Student: The target is a DUF3006 domain-containing protein from Eubacteriales: MNFTLHDDYIVIVTLPTDSKQIEMGIHQKNGSFATWEVADGNYQQTHYFSDRDSATEDLCSRTLDELRLKKQVQKKEQERGR

The starting binder is an antibody Fv, with each chain numbered sequentially: VH: QVQLVQSGAEVKKPGSSVKVSCKASGGTLKFYSVSWVRQAPGQGLEYLGEVIVFFDTANYNKKFKGRVTITADKSTSTAYMELSSLRSEDTAVYYCARKAFFPDLGLPDEEYWGQGTMVTVSS VL: DVVMTQSPLSLPVTLGQPASISCRSSQSLVDNIGNTALNWFQQRPGQSPRRLIYKASNRDSGVPDRFSGSGSGTDFTLKISRVEAEDVGVYYCMQDVSLIDTFGQGTKLEIK

Where do they meet?

Tutor: The target's site has a hydrophobic patch of Phe3, Leu5, Ile10, Ile12 and Ile26, a polar loop of Gln28, Lys29 and Asn30 leading into Gly31, and a stretch from Tyr48 to Arg52. All the structures and effects on binding we discuss are computed predictions, not measurements.

Student: Light Leu99, in CDR-L3, rests against target Asp8 and Gln28, and its backbone hydrogen-bonds to Lys29. Does light L99Y weaken binding?

Tutor: Yes, it is predicted to. The tyrosine has no reliable placement, so I can only suggest that its ring fits poorly against the loop. The starting design remains the current lead.

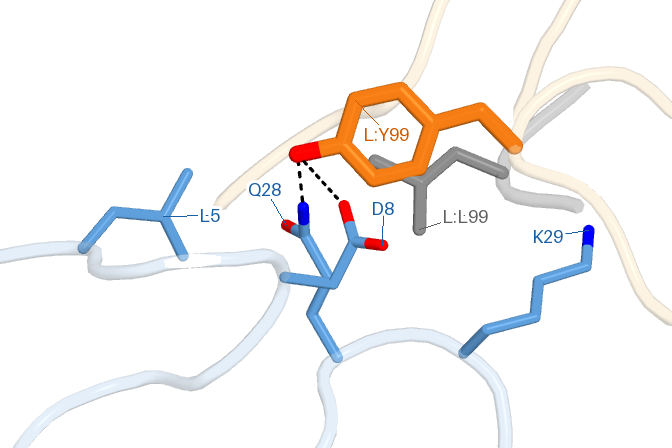
Light L99Y beside target Leu5, Asp8, Gln28 and Lys29, with the old side chain gray, the new one orange and target residues blue. Each close-up shows one of several predicted models, with close polar atoms joined by dashes; only those that persist from model to model count as bonds in the text.

Student: Light Asp31, in CDR-L1, hydrogen-bonds to target Asn30. Light D31L: keep or toss?

Tutor: Toss; predicted binding is far worse. The new geometry is uncertain, but leucine's side chain cannot form that hydrogen bond, which may explain the loss.

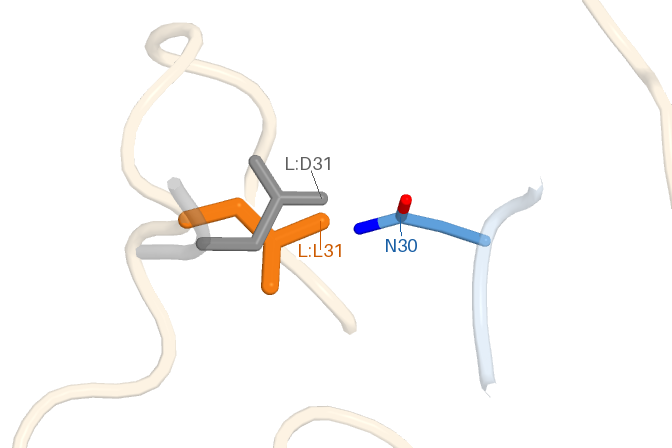
Light D31L, overlaid on the earlier design's pose, near target Asn30.

Student: How would you describe the impact of light D31Q, which offers target Asn30 an amide instead?

Tutor: Strongly negative, most likely, again without a dependable pose. Glutamine can hydrogen-bond, so polarity alone seems insufficient. Aspartate's shorter reach, its charge, or both may matter.

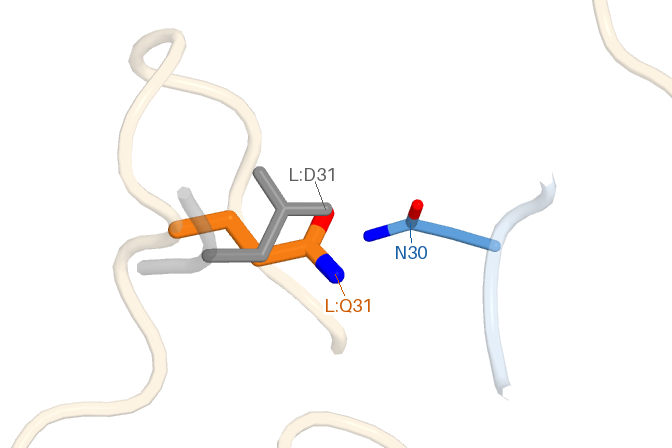
Light D31Q, overlaid on the earlier design's pose, near target Asn30.

Student: Light Asn32 hydrogen-bonds to target Tyr9, Asn30 and Ser32 and lies against Tyr48. Does light N32F bind more tightly or more loosely than the current lead?

Tutor: Neither; it is predicted to bind about as well, and is not adopted. Phenylalanine loses the hydrogen bonds but still meets Tyr48, while light Ile33 gains contact with target Phe49. Packing may offset the polar losses.

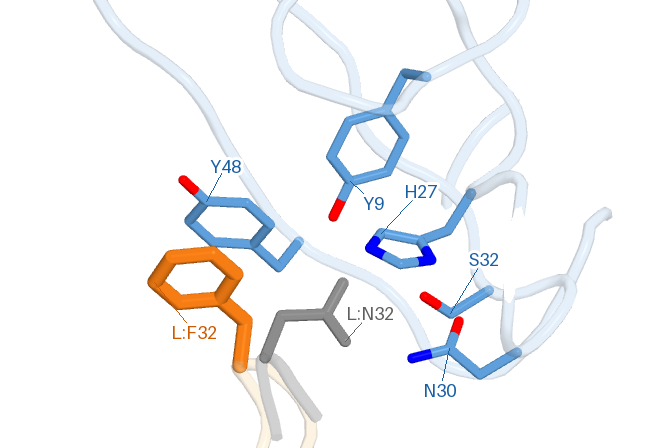
Light N32F among target Tyr9, His27, Asn30, Ser32 and Tyr48.

Student: Light Asp101, in CDR-L3, forms a salt bridge with target Lys29. Does light D101G weaken binding?

Tutor: Yes, in the prediction it does. The pose is unresolved, but glycine has no carboxylate to offer. Heavy Glu50 also pairs with that lysine in the current lead, and apparently cannot compensate alone.

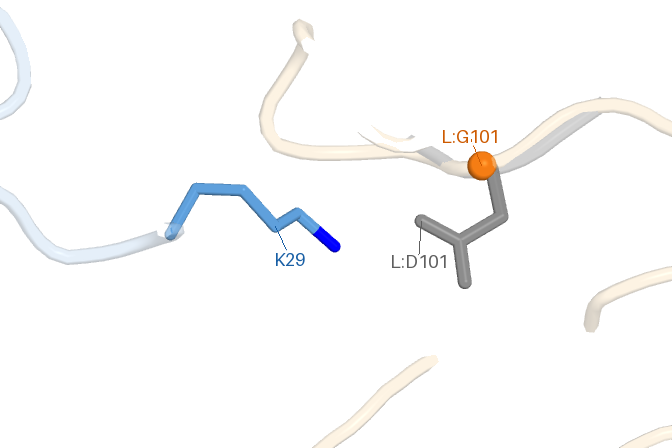
Light D101G, overlaid on the earlier design's pose, near target Lys29.

Student: Heavy Pro103, in CDR-H3, sits against target Gly31, and light Ser98 only grazes Lys29. Heavy P103K with light S98T: keep or toss?

Tutor: Toss; computed binding worsens sharply, and no trustworthy pose emerges. Losing proline's rigidity could unsettle CDR-H3, but this step cannot separate the two mutations.

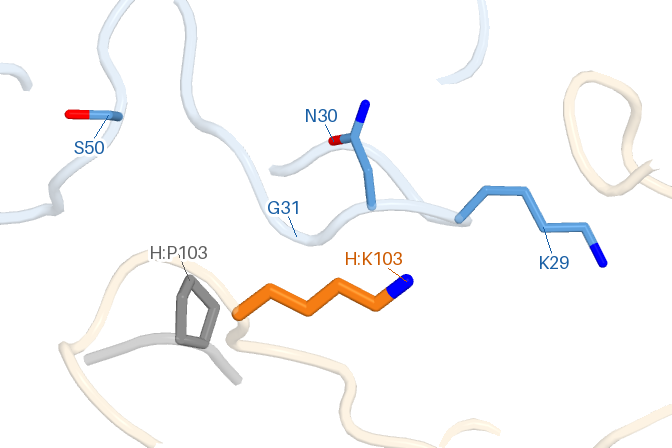
Heavy P103K near target Lys29, Asn30, Gly31 and Ser50.

Student: What is the impact of light L99V with light D101F, changing both the leucine against target Asp8 and Gln28 and the aspartate paired with Lys29?

Tutor: Very negative, most likely. The new contacts are unclear. Phenylalanine cannot make the salt bridge and valine has less reach than leucine, so both could contribute.

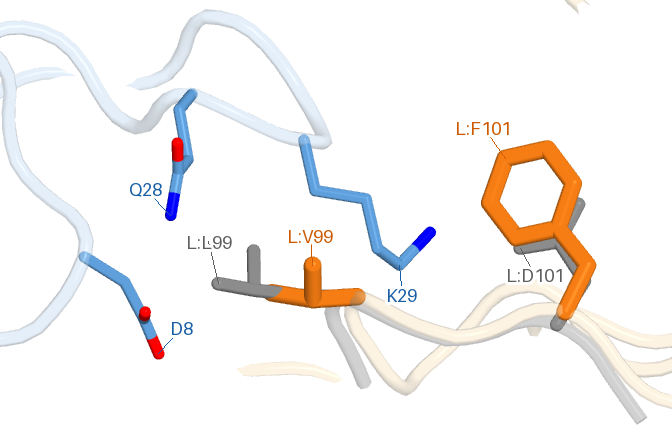
Light L99V and D101F beside target Asp8, Gln28 and Lys29.

Student: Heavy Phe101, in CDR-H3, touches target Ile26, Gln28 and Gly31, and light Leu99 also meets Gln28. Does heavy F101M with light L99W bind more tightly or more loosely?

Tutor: More loosely, by prediction, with no settled pose. Tryptophan may share tyrosine's apparent difficulty fitting at light 99, though methionine's part is unknown.

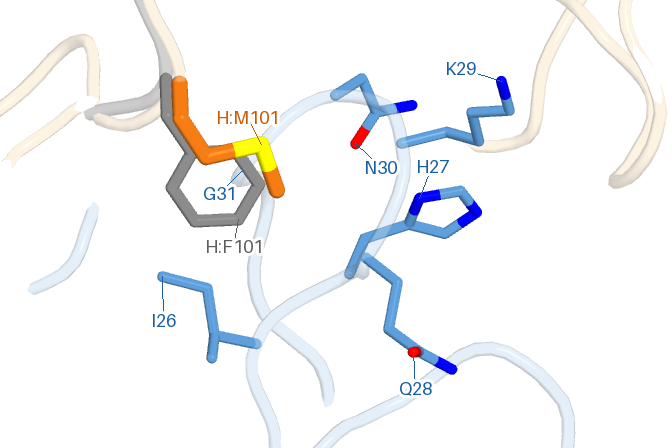
Heavy F101M beside target Ile26 through Gly31.

Student: Does heavy F101V alone weaken binding, given that it removes the ring touching target Ile26, Gln28 and Gly31?

Tutor: No, it is predicted to strengthen it, and this becomes the current lead. Heavy Val101 makes a backbone-to-backbone hydrogen bond with target Gly31. Heavy Phe102 now also meets Gly31, and heavy Asn59 hydrogen-bonds to target Gln28. A small, beta-branched residue favors an extended backbone, which may help CDR-H3 settle against the target's strand.

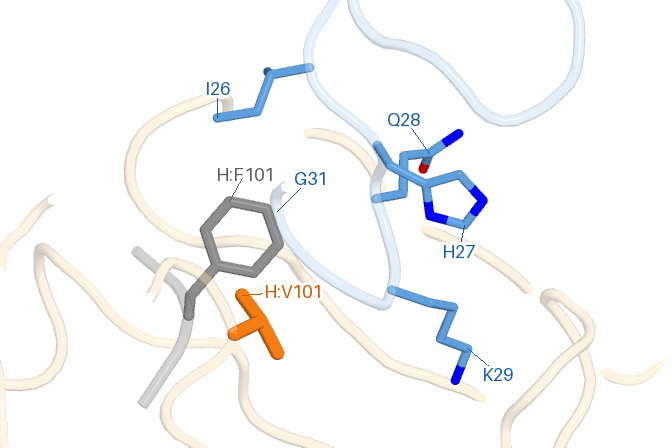
Heavy F101V beside target Ile26, His27, Gln28, Lys29 and Gly31.

Student: On that background, heavy P103K by itself replaces the proline against target Gly31. Keep or toss?

Tutor: Toss; modelled binding is far worse, and the lysine cannot be placed reliably. This mutation therefore does damage without light S98T. Proline may hold the loop's shape, or a positive charge may be unwelcome here.

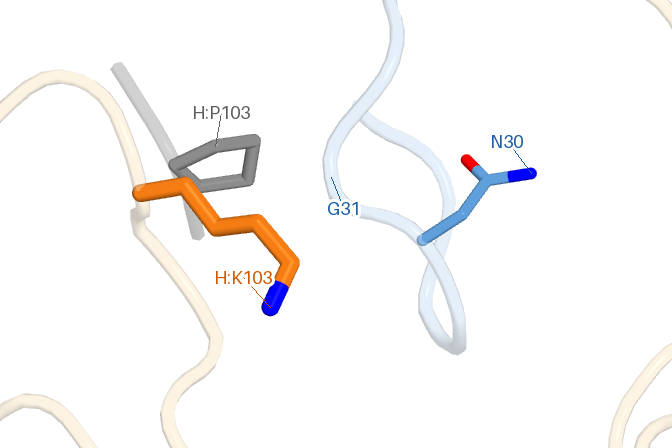
Heavy P103K, overlaid on the earlier design's pose, near target Asn30 and Gly31.

Student: Heavy Thr57, in CDR-H2, just brushes target Leu5, Ile10 and Gln28. How would you describe the impact of heavy T57V?

Tutor: Positive, most likely, and it joins the current lead. Valine nestles against Leu5 and Ile10. It has nearly threonine's shape, with a methyl replacing the hydroxyl, which probably suits these hydrophobic neighbors better.

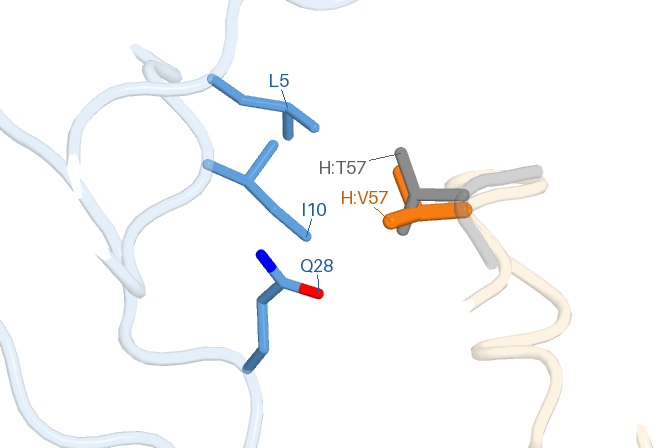
Heavy T57V beside target Leu5, Ile10 and Gln28.

Student: Heavy Lys30, in CDR-H1, has no consistent target contact. Does heavy K30L bind more tightly or more loosely?

Tutor: Neither; expected binding is similar, so lysine stays. Leucine does not engage the target either, which probably explains it. Heavy Pro103 regains a contact with target Gly31 that had lapsed with T57V, without evident benefit.

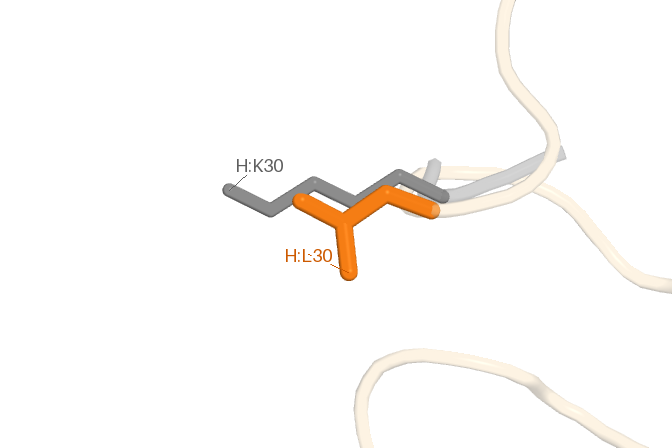
Heavy K30L, with no target residue close enough to draw.

Student: Heavy Ile52, in CDR-H2, leans on target Gln28. Does heavy I52Q weaken binding?

Tutor: No, predicted binding looks unaffected, and the current lead stands. Glutamine hydrogen-bonds to Gln28's backbone, while heavy Pro103 gains packing against target Gly31, and light Leu99 against Lys29. The new bond may merely repay the cost of taking an amide out of water.

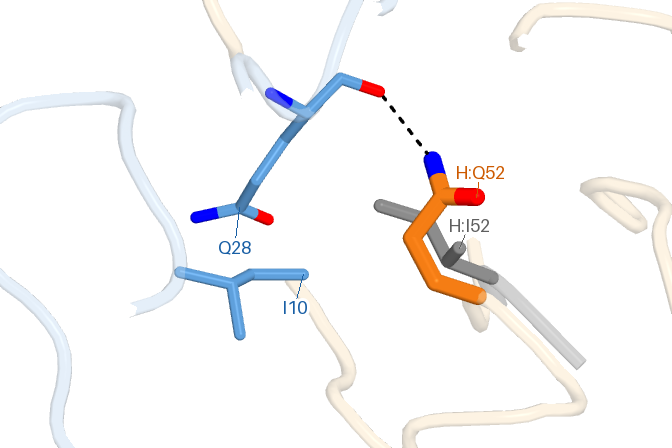
Heavy I52Q near target Ile10 and Gln28.

Student: Heavy Val101 has its backbone bond to target Gly31. Heavy Asp104 now touches target Phe33 and Arg52, forming a salt bridge with the arginine and hydrogen-bonding to its backbone. Heavy V101D with heavy D104N: keep or toss?

Tutor: Toss; computed binding worsens. Heavy Asp101 keeps the backbone bond and touches target Lys29. Heavy Asn104 retains Phe33 but exchanges its Arg52 interactions for a hydrogen bond to target Ser50's backbone. The lost salt bridge is a plausible cause, although neither mutation is tested alone.

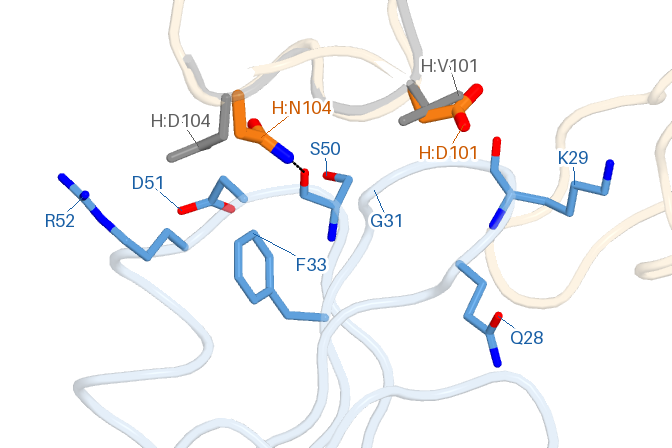
Heavy V101D and D104N with target Lys29, Gly31, Phe33, Ser50 and Arg52.

Student: Heavy Phe55, in CDR-H2, covers target Phe3, Ile10, Ile12 and Ile26. What is the impact of heavy F55L?

Tutor: Negative, most likely. Leucine reaches only Phe3. Heavy Val57 also loses target Leu5, and heavy Asp104 its bond to Arg52's backbone. Extra CDR-H3 packing along target Lys29 to Gly31 does not make up the difference, suggesting that the hydrophobic patch needs the broad ring.

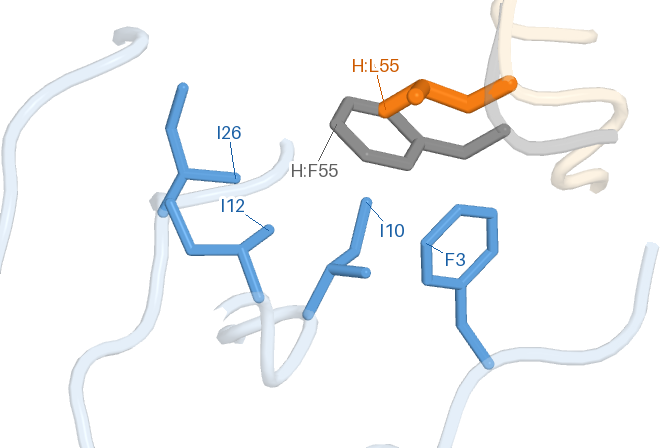
Heavy F55L against target Phe3, Ile10, Ile12 and Ile26.

Student: Heavy Ser33, in CDR-H1, makes no lasting target contact. In the current lead, light Asn32 hydrogen-bonds to target Tyr9 and touches Tyr48. Does heavy S33T with light N32E bind more tightly or more loosely?

Tutor: More tightly, by prediction, so both are carried forward. Light Glu32 keeps Tyr48 and hydrogen-bonds to target His27 and Asn30, despite the nearby like charge of target Asp8. Light Leu99 trades its backbone bond to target Lys29 for packing, and heavy Pro103 meets Gly31 again. Heavy Thr33 still has no steady contact, making glutamate the likelier contributor, but the credit cannot be assigned.

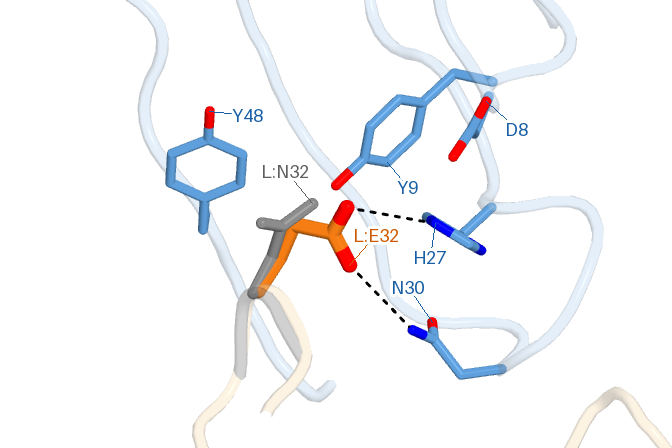
Light N32E among target Asp8, Tyr9, His27, Asn30 and Tyr48.

Student: Heavy Asn59, in CDR-H2, hydrogen-bonds to target Gln28. Does heavy N59T weaken binding?

Tutor: Yes, it is expected to. Threonine keeps that bond, but contacts shift elsewhere. Heavy Phe102 gains target Ile10, His27 and Gln28, while heavy Val57 loses Leu5, heavy Val101 its backbone bond to Gly31, and heavy Asp104 its contact with Phe33. The cost may lie in that rearrangement.

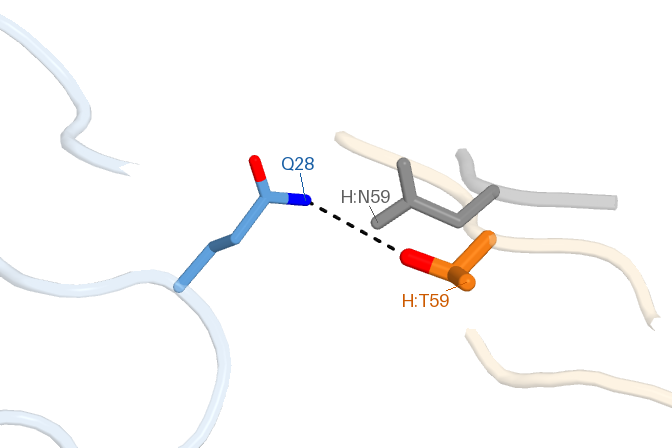
Heavy N59T beside target Gln28.

Student: Light Asp96, in CDR-L3, hardly reaches target Lys29. Light D96I: keep or toss?

Tutor: Either. Predicted binding is about the same, so aspartate stays. Isoleucine is equally peripheral, which suggests that this position adds little to holding the lysine.

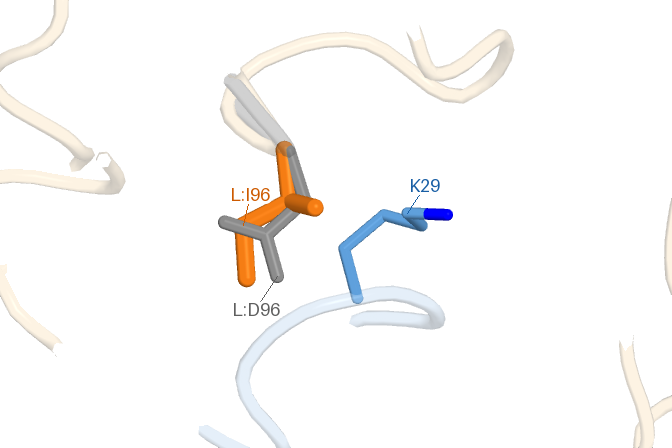
Light D96I near target Lys29.

Student: Which design comes out best overall?

Tutor: The one with heavy S33T, T57V and F101V plus light N32E. It has a confidently modelled interface and is predicted to bind far better than the start: VH: QVQLVQSGAEVKKPGSSVKVSCKASGGTLKFYTVSWVRQAPGQGLEYLGEVIVFFDVANYNKKFKGRVTITADKSTSTAYMELSSLRSEDTAVYYCARKAVFPDLGLPDEEYWGQGTMVTVSS VL: DVVMTQSPLSLPVTLGQPASISCRSSQSLVDEIGNTALNWFQQRPGQSPRRLIYKASNRDSGVPDRFSGSGSGTDFTLKISRVEAEDVGVYYCMQDVSLIDTFGQGTKLEIK

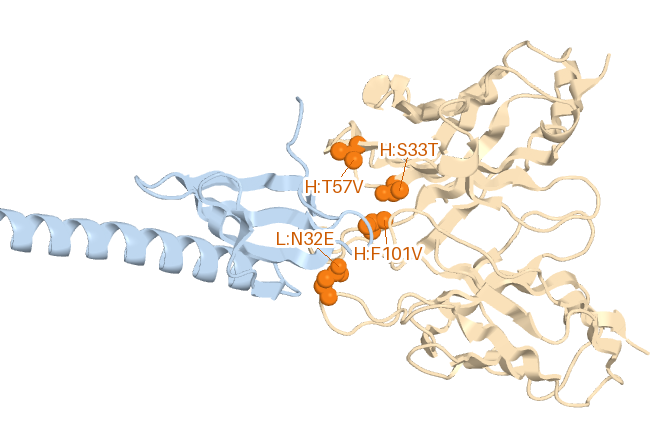
The whole final complex, with the target pale blue, the binder pale orange and side chains differing from the start as orange spheres.

Student: What does this target want from a binder?

Tutor: The predictions favor hydrophobic cover for the patch around target Ile10, with an aromatic ring at heavy 55 and valine at heavy 57. Around the polar loop they favor well-placed acids: heavy Glu50 and light Asp101 for target Lys29, light Asp31 for Asn30, and probably light Glu32 for His27 and Asn30. Heavy Asn59 and light Leu99 suit target Gln28. In CDR-H3, they favor compact Val101 with its backbone bonded to target Gly31, proline at 103, and probably an acid at 104 facing target Arg52.

They argue against large aromatics at light 99, lysine at heavy 103, leucine at heavy 55, threonine at heavy 59, and giving up the aspartates at light 31 and 101. Heavy 30, heavy 52 and light 96 look tolerant of the mutations tried, but gain nothing evident from them.